# Mutating a nanobody against heme oxygenase

The target is heme oxygenase from an unclassified Solibacillus: MYTVTNRILVKKGMGHKMAPAFTSGKALLNWGGFHKVEVNVCTQDEAHDEMNVMMYWDTLEQFEAWRASDDFKAAHSRGSEGSGGHGESPVISNRVVISEIVAVLA

The starting nanobody, numbered sequentially along its chain: QVQLQESGGGLVQAGGSLRLSCKASGITFGGFLTTWYRQAPGKERELVALIFGGDFTSTVDSVKGRFTISRDNVQNTVYLEMNNLKPEDTAVYYCNAEFLLIGEDYWGQGTQVTVSS

A model of the two together, with the target as the first chain:
Amino acid sequence: MYTVTNRILVKKGMGHKMAPAFTSGKALLNWGGFHKVEVNVCTQDEAHDEMNVMMYWDTLEQFEAWRASDDFKAAHSRGSEGSGGHGESPVISNRVVISEIVAVLA
Amino acid sequence: QVQLQESGGGLVQAGGSLRLSCKASGITFGGFLTTWYRQAPGKERELVALIFGGDFTSTVDSVKGRFTISRDNVQNTVYLEMNNLKPEDTAVYYCNAEFLLIGEDYWGQGTQVTVSS
Repeated sequence: MYTVTNRILVKKGMGHKMAPAFTSGKALLNWGGFHKVEVNVCTQDEAHDEMNVMMYWDTLEQFEAWRASDDFKAAHSRGSEGSGGHGESPVISNRVVISEIVAVLA
Repeated sequence: QVQLQESGGGLVQAGGSLRLSCKASGITFGGFLTTWYRQAPGKERELVALIFGGDFTSTVDSVKGRFTISRDNVQNTVYLEMNNLKPEDTAVYYCNAEFLLIGEDYWGQGTQVTVSS
């Protein structure tokens, strides 16, 4: 099983305000291999919050099939240089991390 | 496939109003950070307004009280209502939709707004 995590740095106080929007859509639930998405918020830094938007997938192949679908291919990208990194945006930057779950204690 | 199409630009006299539309296909805006940007000739692109989730919105100080961003989930369209337009609002306006779940974004082609004195 794999996690695909977008680590999003946001203005202080915005993590909890923005997090619910990531679980409002249902379309992803229909994709094979998709398990869940969860959002956690780190508030330890005084200057910003960090949202970690974590998707759980059975295989990377299934994630890549979803990512490669027509849903995500047709737009021009002008280098979304750390997501909304201009002026009044609540989003400061982001980093996508893909990891294999190799051990679990439960 | 994801496509964003802006419309509603044009020539308007100072003090006038326009409503820009950003219509999406291939996505539903509900999970996206949608941002209007503008770029005047010879200037850097600047953020104007954004909407995220159901009701989180923000606008830059230079347009606060004049511009309003909103979303219609039935029409899958994001709007920028621009009132009391000034010549300095003249620019190409771009719609950006970022899927923050995986950090991917999409841009429209832009729509020209020209404000004459």

All structures and binding outcomes here are computed predictions, and none is measured in an assay.

## 1. Gly26 and Leu101

The binder's Gly26 grazes target Asp71, and its Leu101, in CDR3, rests against target Val53 and Met55. What is the expected effect of threonine in place of Gly26 and alanine in place of Leu101?

Binding is expected to stay about the same, so the starting design remains the reference, the design to beat. Thr26 brushes target Asp70, and Ala101 only skims target Asn6, Phe22 and Val53, suggesting that leucine's bulk is dispensable here.

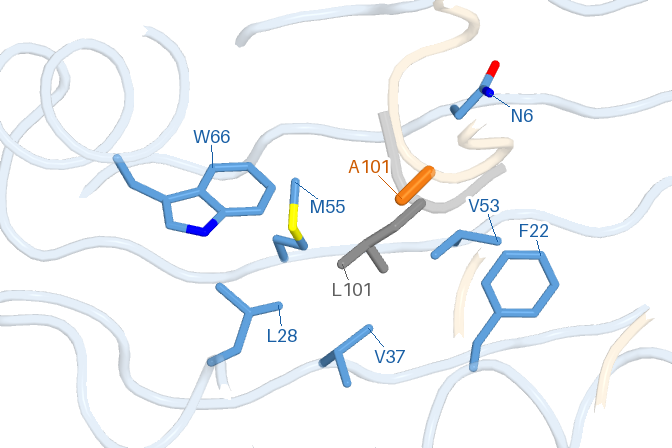
Binder Leu101 (gray) to alanine (orange), with target residues including Phe22, Val53 and Met55 (blue). The close-ups each come from a single predicted structure, whose polar contacts are dashed; a bond that most other predictions lack is treated as absent in the text.

## 2. Gly26 and Glu104

Binder Glu104 forms a salt bridge with target Arg67, while binder Gly26 grazes target Asp71. Do phenylalanine in place of Gly26 and valine in place of Glu104 favour binding or disfavour it?

They are predicted to favour it, and this candidate becomes the reference. Val104 meets target Ala75, while Phe26 finds no lasting partner. Nonpolar packing may suit position 104, though neither mutation is tested alone.

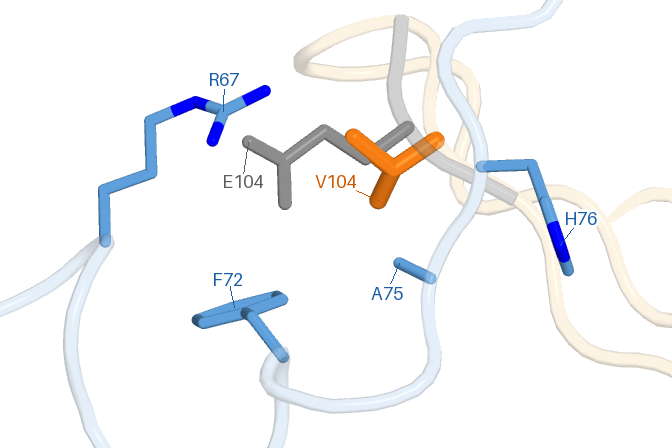
Binder Glu104 to valine, with target Arg67, Phe72, Ala75 and His76.

## 3. Asp105

Binder Asp105 shares a backbone hydrogen bond with target His76. What is the predicted effect of glutamate in place of Asp105?

Positive, and the mutation is kept. Glu105 retains that bond, lies against target His76 and Arg78, and hydrogen-bonds to the backbone of target Gly79. The extra methylene probably extends its reach along this loop.

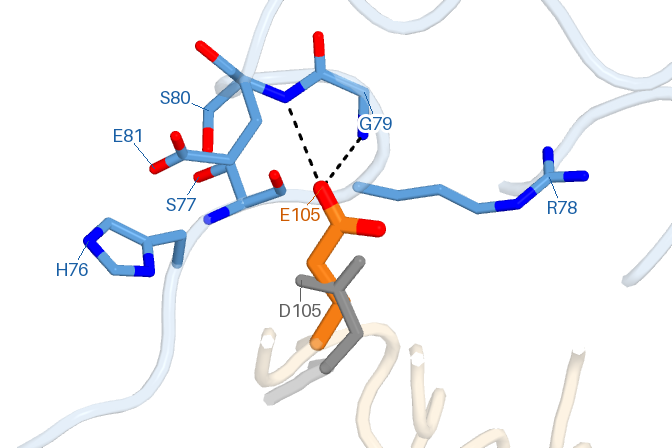
Binder Asp105 to glutamate, with target His76, Arg78 and Gly79.

## 4. Phe52 and Phe99

Binder Phe52, in CDR2, covers target Met18, Ala21 and Phe22, and binder Phe99 meets target Trp66 and Phe72. Would you expect methionine in place of Phe52 and isoleucine in place of Phe99 to help engagement?

No, they are predicted to hinder it greatly, and the reference stands. The binder cannot be placed reliably. One or both aromatic rings probably supply important hydrophobic packing.

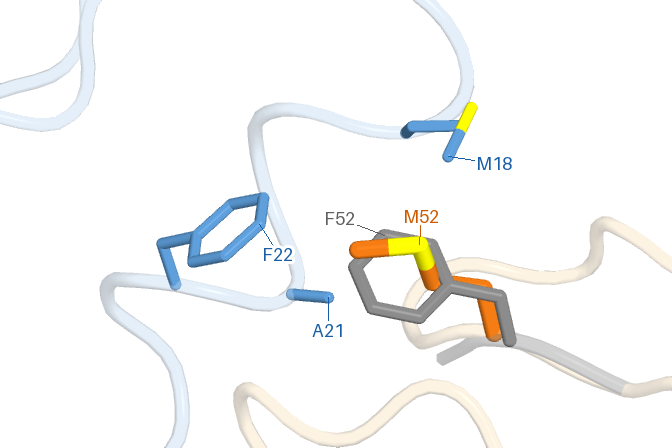
Binder Phe52 to methionine, with target Met18, Ala21 and Phe22.

## 5. Leu33

Binder Leu33, in CDR1, only just reaches target Ser89 and Val91. How is methionine in place of Leu33 expected to affect binding?

It is expected to enhance binding and joins the reference. Met33 settles against target Val91, perhaps because its longer, flexible side chain spans a gap that branched leucine leaves.

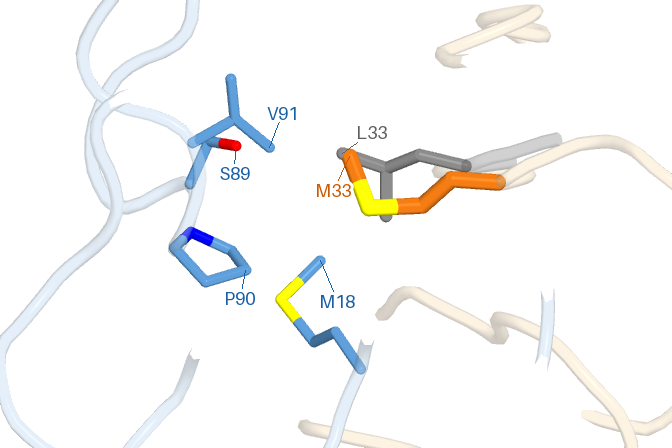
Binder Leu33 to methionine, with target Ser89, Pro90 and Val91.

## 6. Ile102

Binder Ile102 nestles among target Phe63, Trp66, Arg67 and Phe72. Does phenylalanine in place of Ile102 favour binding or disfavour it?

It strongly disfavours predicted binding and is dropped. No dependable arrangement of the complex emerges. The rigid ring may be too large for the space isoleucine fills.

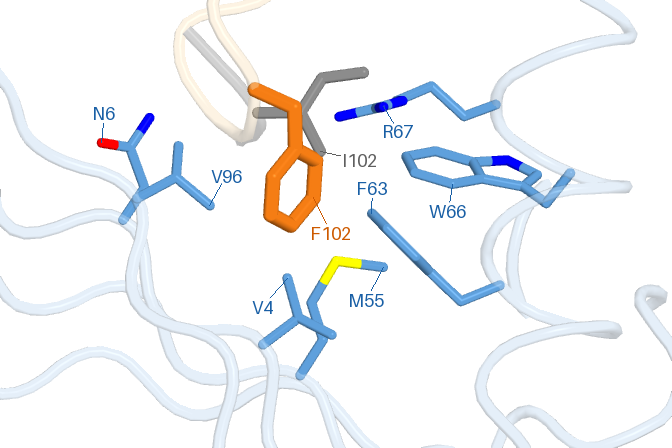
Binder Ile102 to phenylalanine, with target Phe63, Trp66 and Arg67.

## 7. Tyr106

Binder Tyr106 hydrogen-bonds to the target's Asp71 backbone and leans on its Ala74 and Ala75. What is the predicted effect of serine in place of Tyr106?

Neutral, so tyrosine stays. Ser106 hardly reaches the two alanines, but binder Phe29 and Gly31 gain contacts with target Ala27 and Ala21, which may compensate.

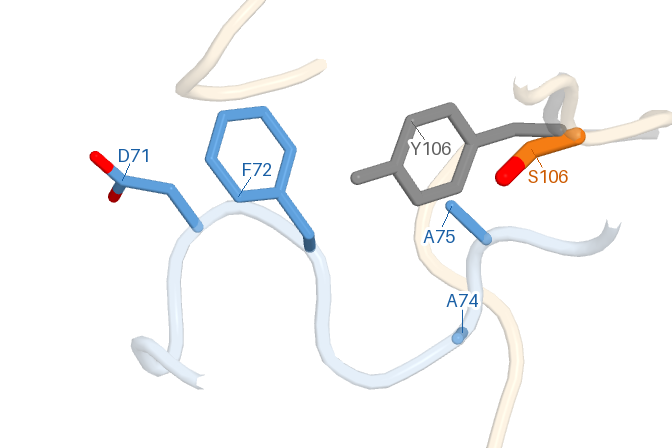
Binder Tyr106 to serine, with target Asp71, Ala74 and Ala75.

## 8. Glu105

Binder Glu105 lies against target Arg78 and hydrogen-bonds with target His76, Gly79 and His86. Would you expect glutamine in place of Glu105 to help the binder engage?

No, it is predicted to hinder engagement, and glutamate stays. Gln105 still contacts His76 and Arg78 but loses the bonds to Gly79 and His86. Since the two side chains are similar in size, the charged carboxylate appears to matter.

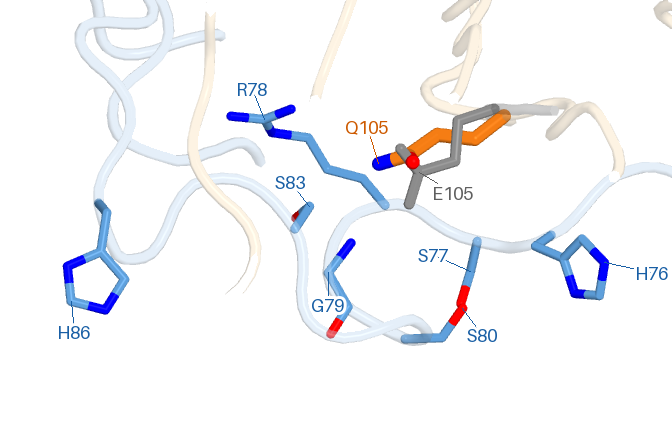
Binder Glu105 to glutamine, with target His76, Arg78, Gly79 and His86.

## 9. Leu100

Binder Leu100 touches target Phe22 and Val91, and its backbone hydrogen-bonds to target Asn6. What effect is expected from alanine in place of Leu100?

Binding is expected to diminish sharply, so the reference is unchanged. The candidate has no reliable modelled position. A lone methyl group probably cannot bridge those two hydrophobic residues.

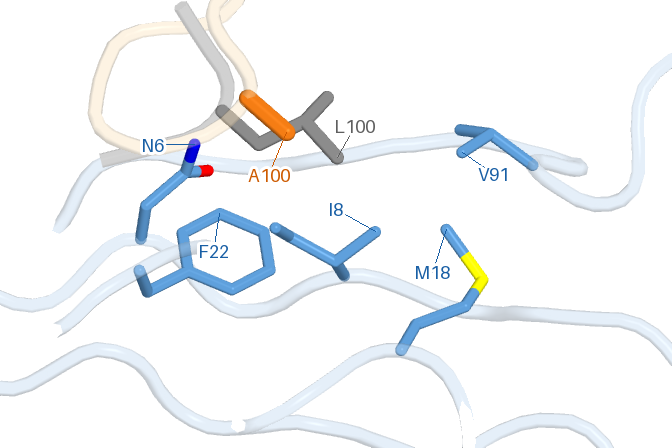
Binder Leu100 to alanine, with target Asn6, Phe22 and Val91.

## 10. Leu101 and Val104

Binder Leu101 contacts target Val53, Met55 and Trp66, while binder Val104 contacts target Ala75 and His76. Is binding favoured or disfavoured by histidine in place of Leu101 and leucine in place of Val104?

It is predicted to be favoured, and both mutations carry forward. His101 sits against target Phe22 and Val53 and hydrogen-bonds to the Phe22 backbone. Leu104 spans target Phe72 and Ala75. The new bond, the larger nonpolar side chain or both could be responsible.

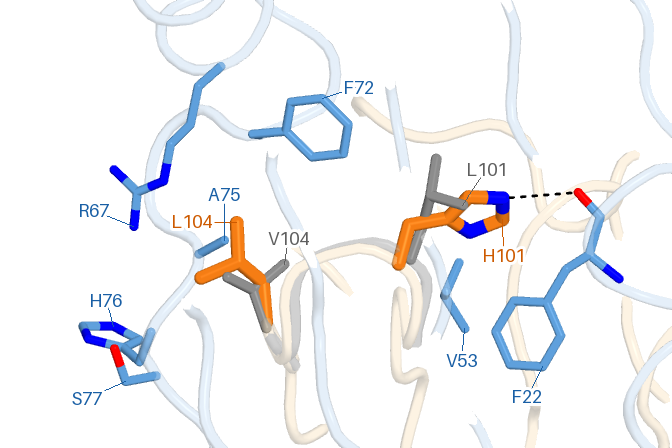
Binder Leu101 to histidine and Val104 to leucine, with target Phe22, Val53, Phe72 and Ala75.

## 11. Gly103

Binder Gly103 makes a backbone-to-backbone hydrogen bond with target Arg78. What is the modelled effect of lysine in place of Gly103?

Negative, and heavily so, which leaves glycine in place. No trustworthy complex is predicted. The loop may need glycine's small size or its unusual backbone freedom.

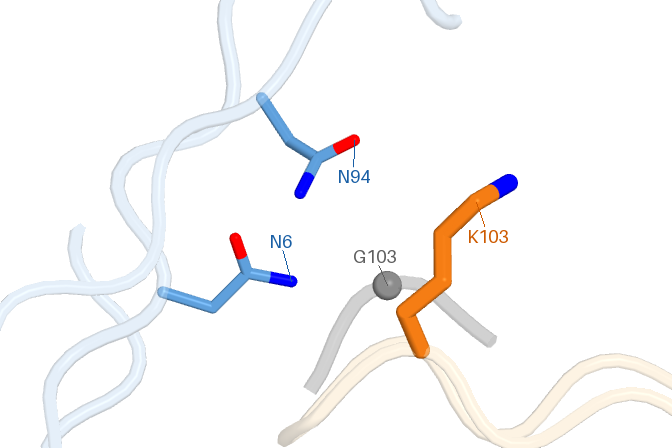
Binder Gly103 to lysine, with target Asn6 and Asn94.

## 12. Gly30

Binder Gly30, in CDR1, has no consistent contact with the target. Would you expect glutamate in place of Gly30 to help engagement?

No, predicted engagement seems unaffected, and the reference stands. Glu30 only brushes target Ser24, probably too lightly to contribute.

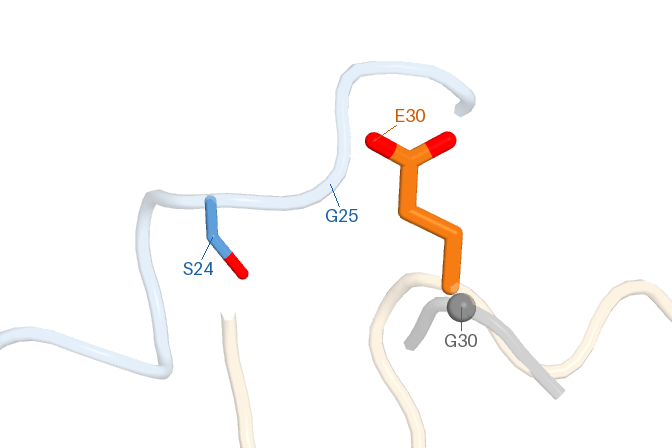
Binder Gly30 to glutamate, with target Ser24 and Gly25.

## 13. Phe32 and Tyr106

Binder Phe32 skims target Asp71 and Phe72. Binder Tyr106 now bonds to the backbones of target Asp71 and Lys73 and rests on target Phe72, Ala74 and Ala75. What should isoleucine in place of Phe32 and phenylalanine in place of Tyr106 do to binding?

They are expected to diminish it and are discarded. Ile32 loses steady contact, and Phe106 keeps the packing without the hydrogen bonds. Serine is tolerated at 106, which hints at a cost from Ile32, but the two effects are not separated.

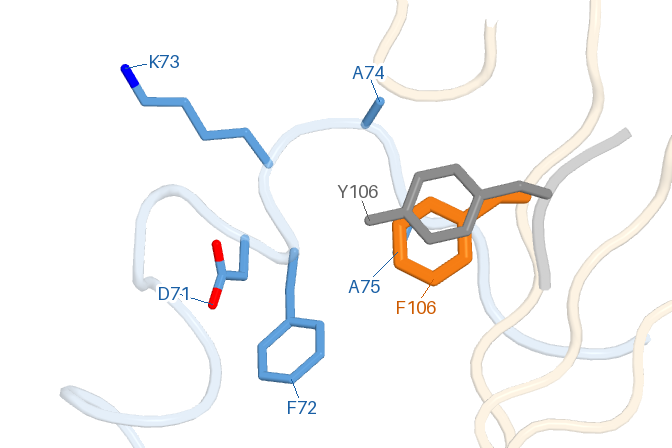
Binder Tyr106 to phenylalanine, with target Asp71 through Ala75.

## 14. Glu105

Binder Glu105 still engages target His76, Arg78, Gly79 and His86. Does histidine in place of Glu105 favour binding or disfavour it?

It is predicted to disfavour binding strongly and is not kept. His105 merely rests against Gly79, with all of glutamate's hydrogen bonds gone. The ring likely matches neither the charge nor the shape that this loop prefers.

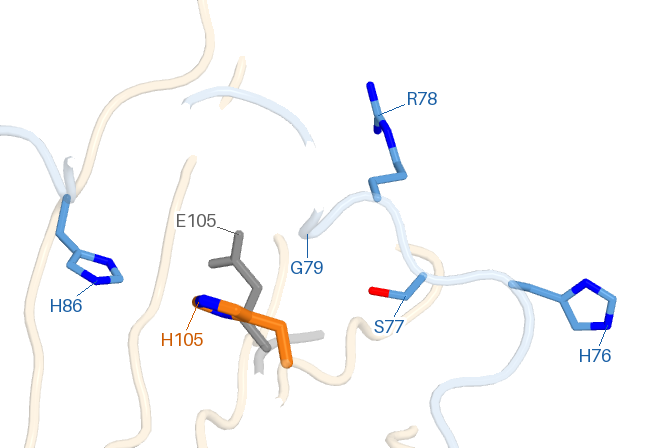
Binder Glu105 to histidine, with target His76, Arg78, Gly79 and His86.

## 15. Ser58

Binder Ser58, in CDR2, has no stable partner on the target. What is the computed effect of glutamate in place of Ser58?

Positive, making this candidate the reference. Glu58 reaches target Met14, and binder Phe26, Ile27 and Thr28 gain contacts with target Asp71. Glu58 forms no salt bridge, so the benefit may come from added packing or a shift in how the binder sits.

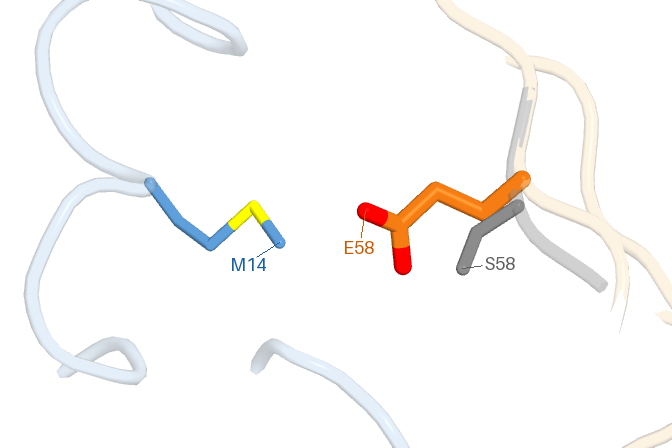
Binder Ser58 to glutamate, with target Met14.

## 16. Thr28 and Gly103

Binder Thr28 touches target Ala27 and hydrogen-bonds to target Asp71, while binder Gly103 pairs with the target's Arg78 backbone. Would you expect asparagine in place of Thr28 and tyrosine in place of Gly103 to help?

No, they are predicted to hinder engagement severely, and neither is kept. Asn28 loses steady contact. Tyr103 reaches target Arg78, Gly84, Gly85, Val91 and Asn94 but forfeits the Arg78 backbone bond. As with lysine, bulk at 103 may displace the loop, although Asn28 could share the cost.

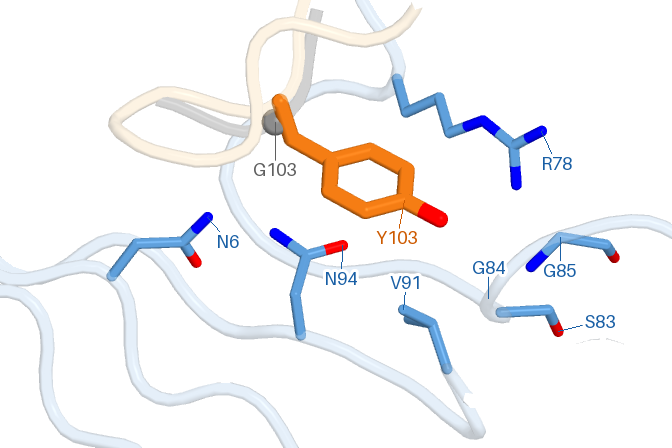
Binder Gly103 to tyrosine, with target Arg78, Gly84, Gly85, Val91 and Asn94.

## 17. Phe52

Binder Phe52 lies across the target's helical Met18, Ala21 and Phe22. What is the expected effect of glycine in place of Phe52?

Binding is expected to diminish greatly, so phenylalanine stays. Gly52 scarcely reaches Ala21, and binder Ile27 and Thr28 lose their backbone bonds to target Asp71. The ring appears to be a hydrophobic anchor.

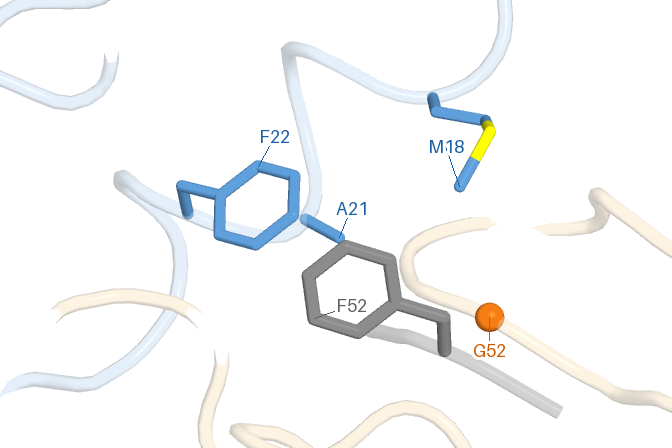
Binder Phe52 to glycine, with target Met18, Ala21 and Phe22.

## 18. Phe56 and Glu98

Binder Phe56 covers target Met14, Lys17 and Met18, and binder Glu98 forms a salt bridge with target Arg78. Do tyrosine in place of Phe56 and tyrosine in place of Glu98 favour binding or disfavour it?

They strongly disfavour predicted binding, and the reference holds. Tyr56 retains only Met14, and Tyr98 trades the salt bridge for a hydrogen bond to target Asn94. Either loss could explain the decline.

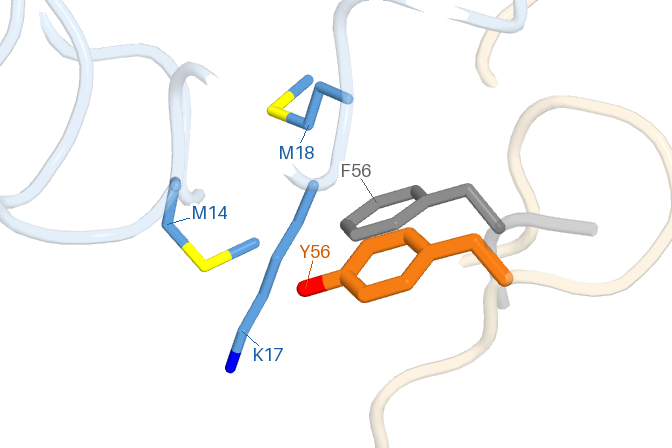
Binder Phe56 to tyrosine, with target Met14, Lys17 and Met18.

## What this target wants from a binder

The best design is candidate 15, which carries Phe26, Met33, Glu58, His101, Leu104 and Glu105. Its interface is confidently modelled, and it is predicted to bind far better than the start.

Its sequence is: QVQLQESGGGLVQAGGSLRLSCKASFITFGGFMTTWYRQAPGKERELVALIFGGDFTETVDSVKGRFTISRDNVQNTVYLEMNNLKPEDTAVYYCNAEFLHIGLEYWGQGTQVTVSS

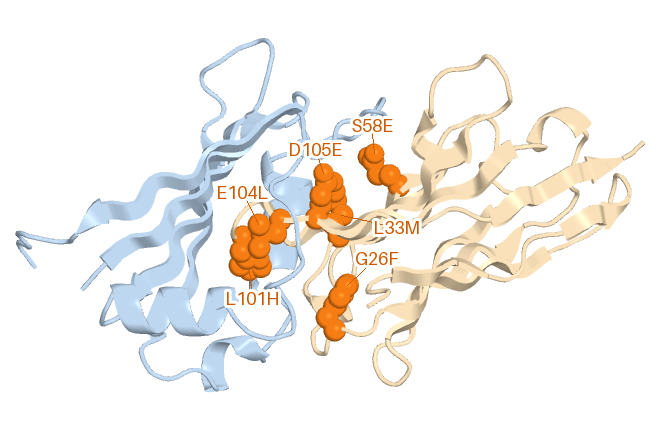
The final complex, with the target pale blue, the binder pale orange and the side chains that differ from the start as orange spheres.

The predictions favour a hydrophobic core built from CDR2 and CDR3. The binder's aromatic Phe52 covers target Met18, Ala21 and Phe22, its Leu100 bridges target Phe22 and Val91, and its branched Ile102 fits against target Phe63 and Trp66. Along the target loop around Arg78, they favour glycine at binder position 103 and glutamate at 105, which outperforms aspartate, glutamine and histidine. The longer Met33 and Glu58 each help as well.

Support for binder Phe56, Glu98, Phe99, His101 and a nonpolar residue at 104 is less certain because it comes from paired mutations. Positions 30 and 106 each tolerate the one single mutation tried there.

The predictions argue against stripping the side chain at binder position 52 or 100, adding bulk at 102 or 103, and removing the carboxylate at 105.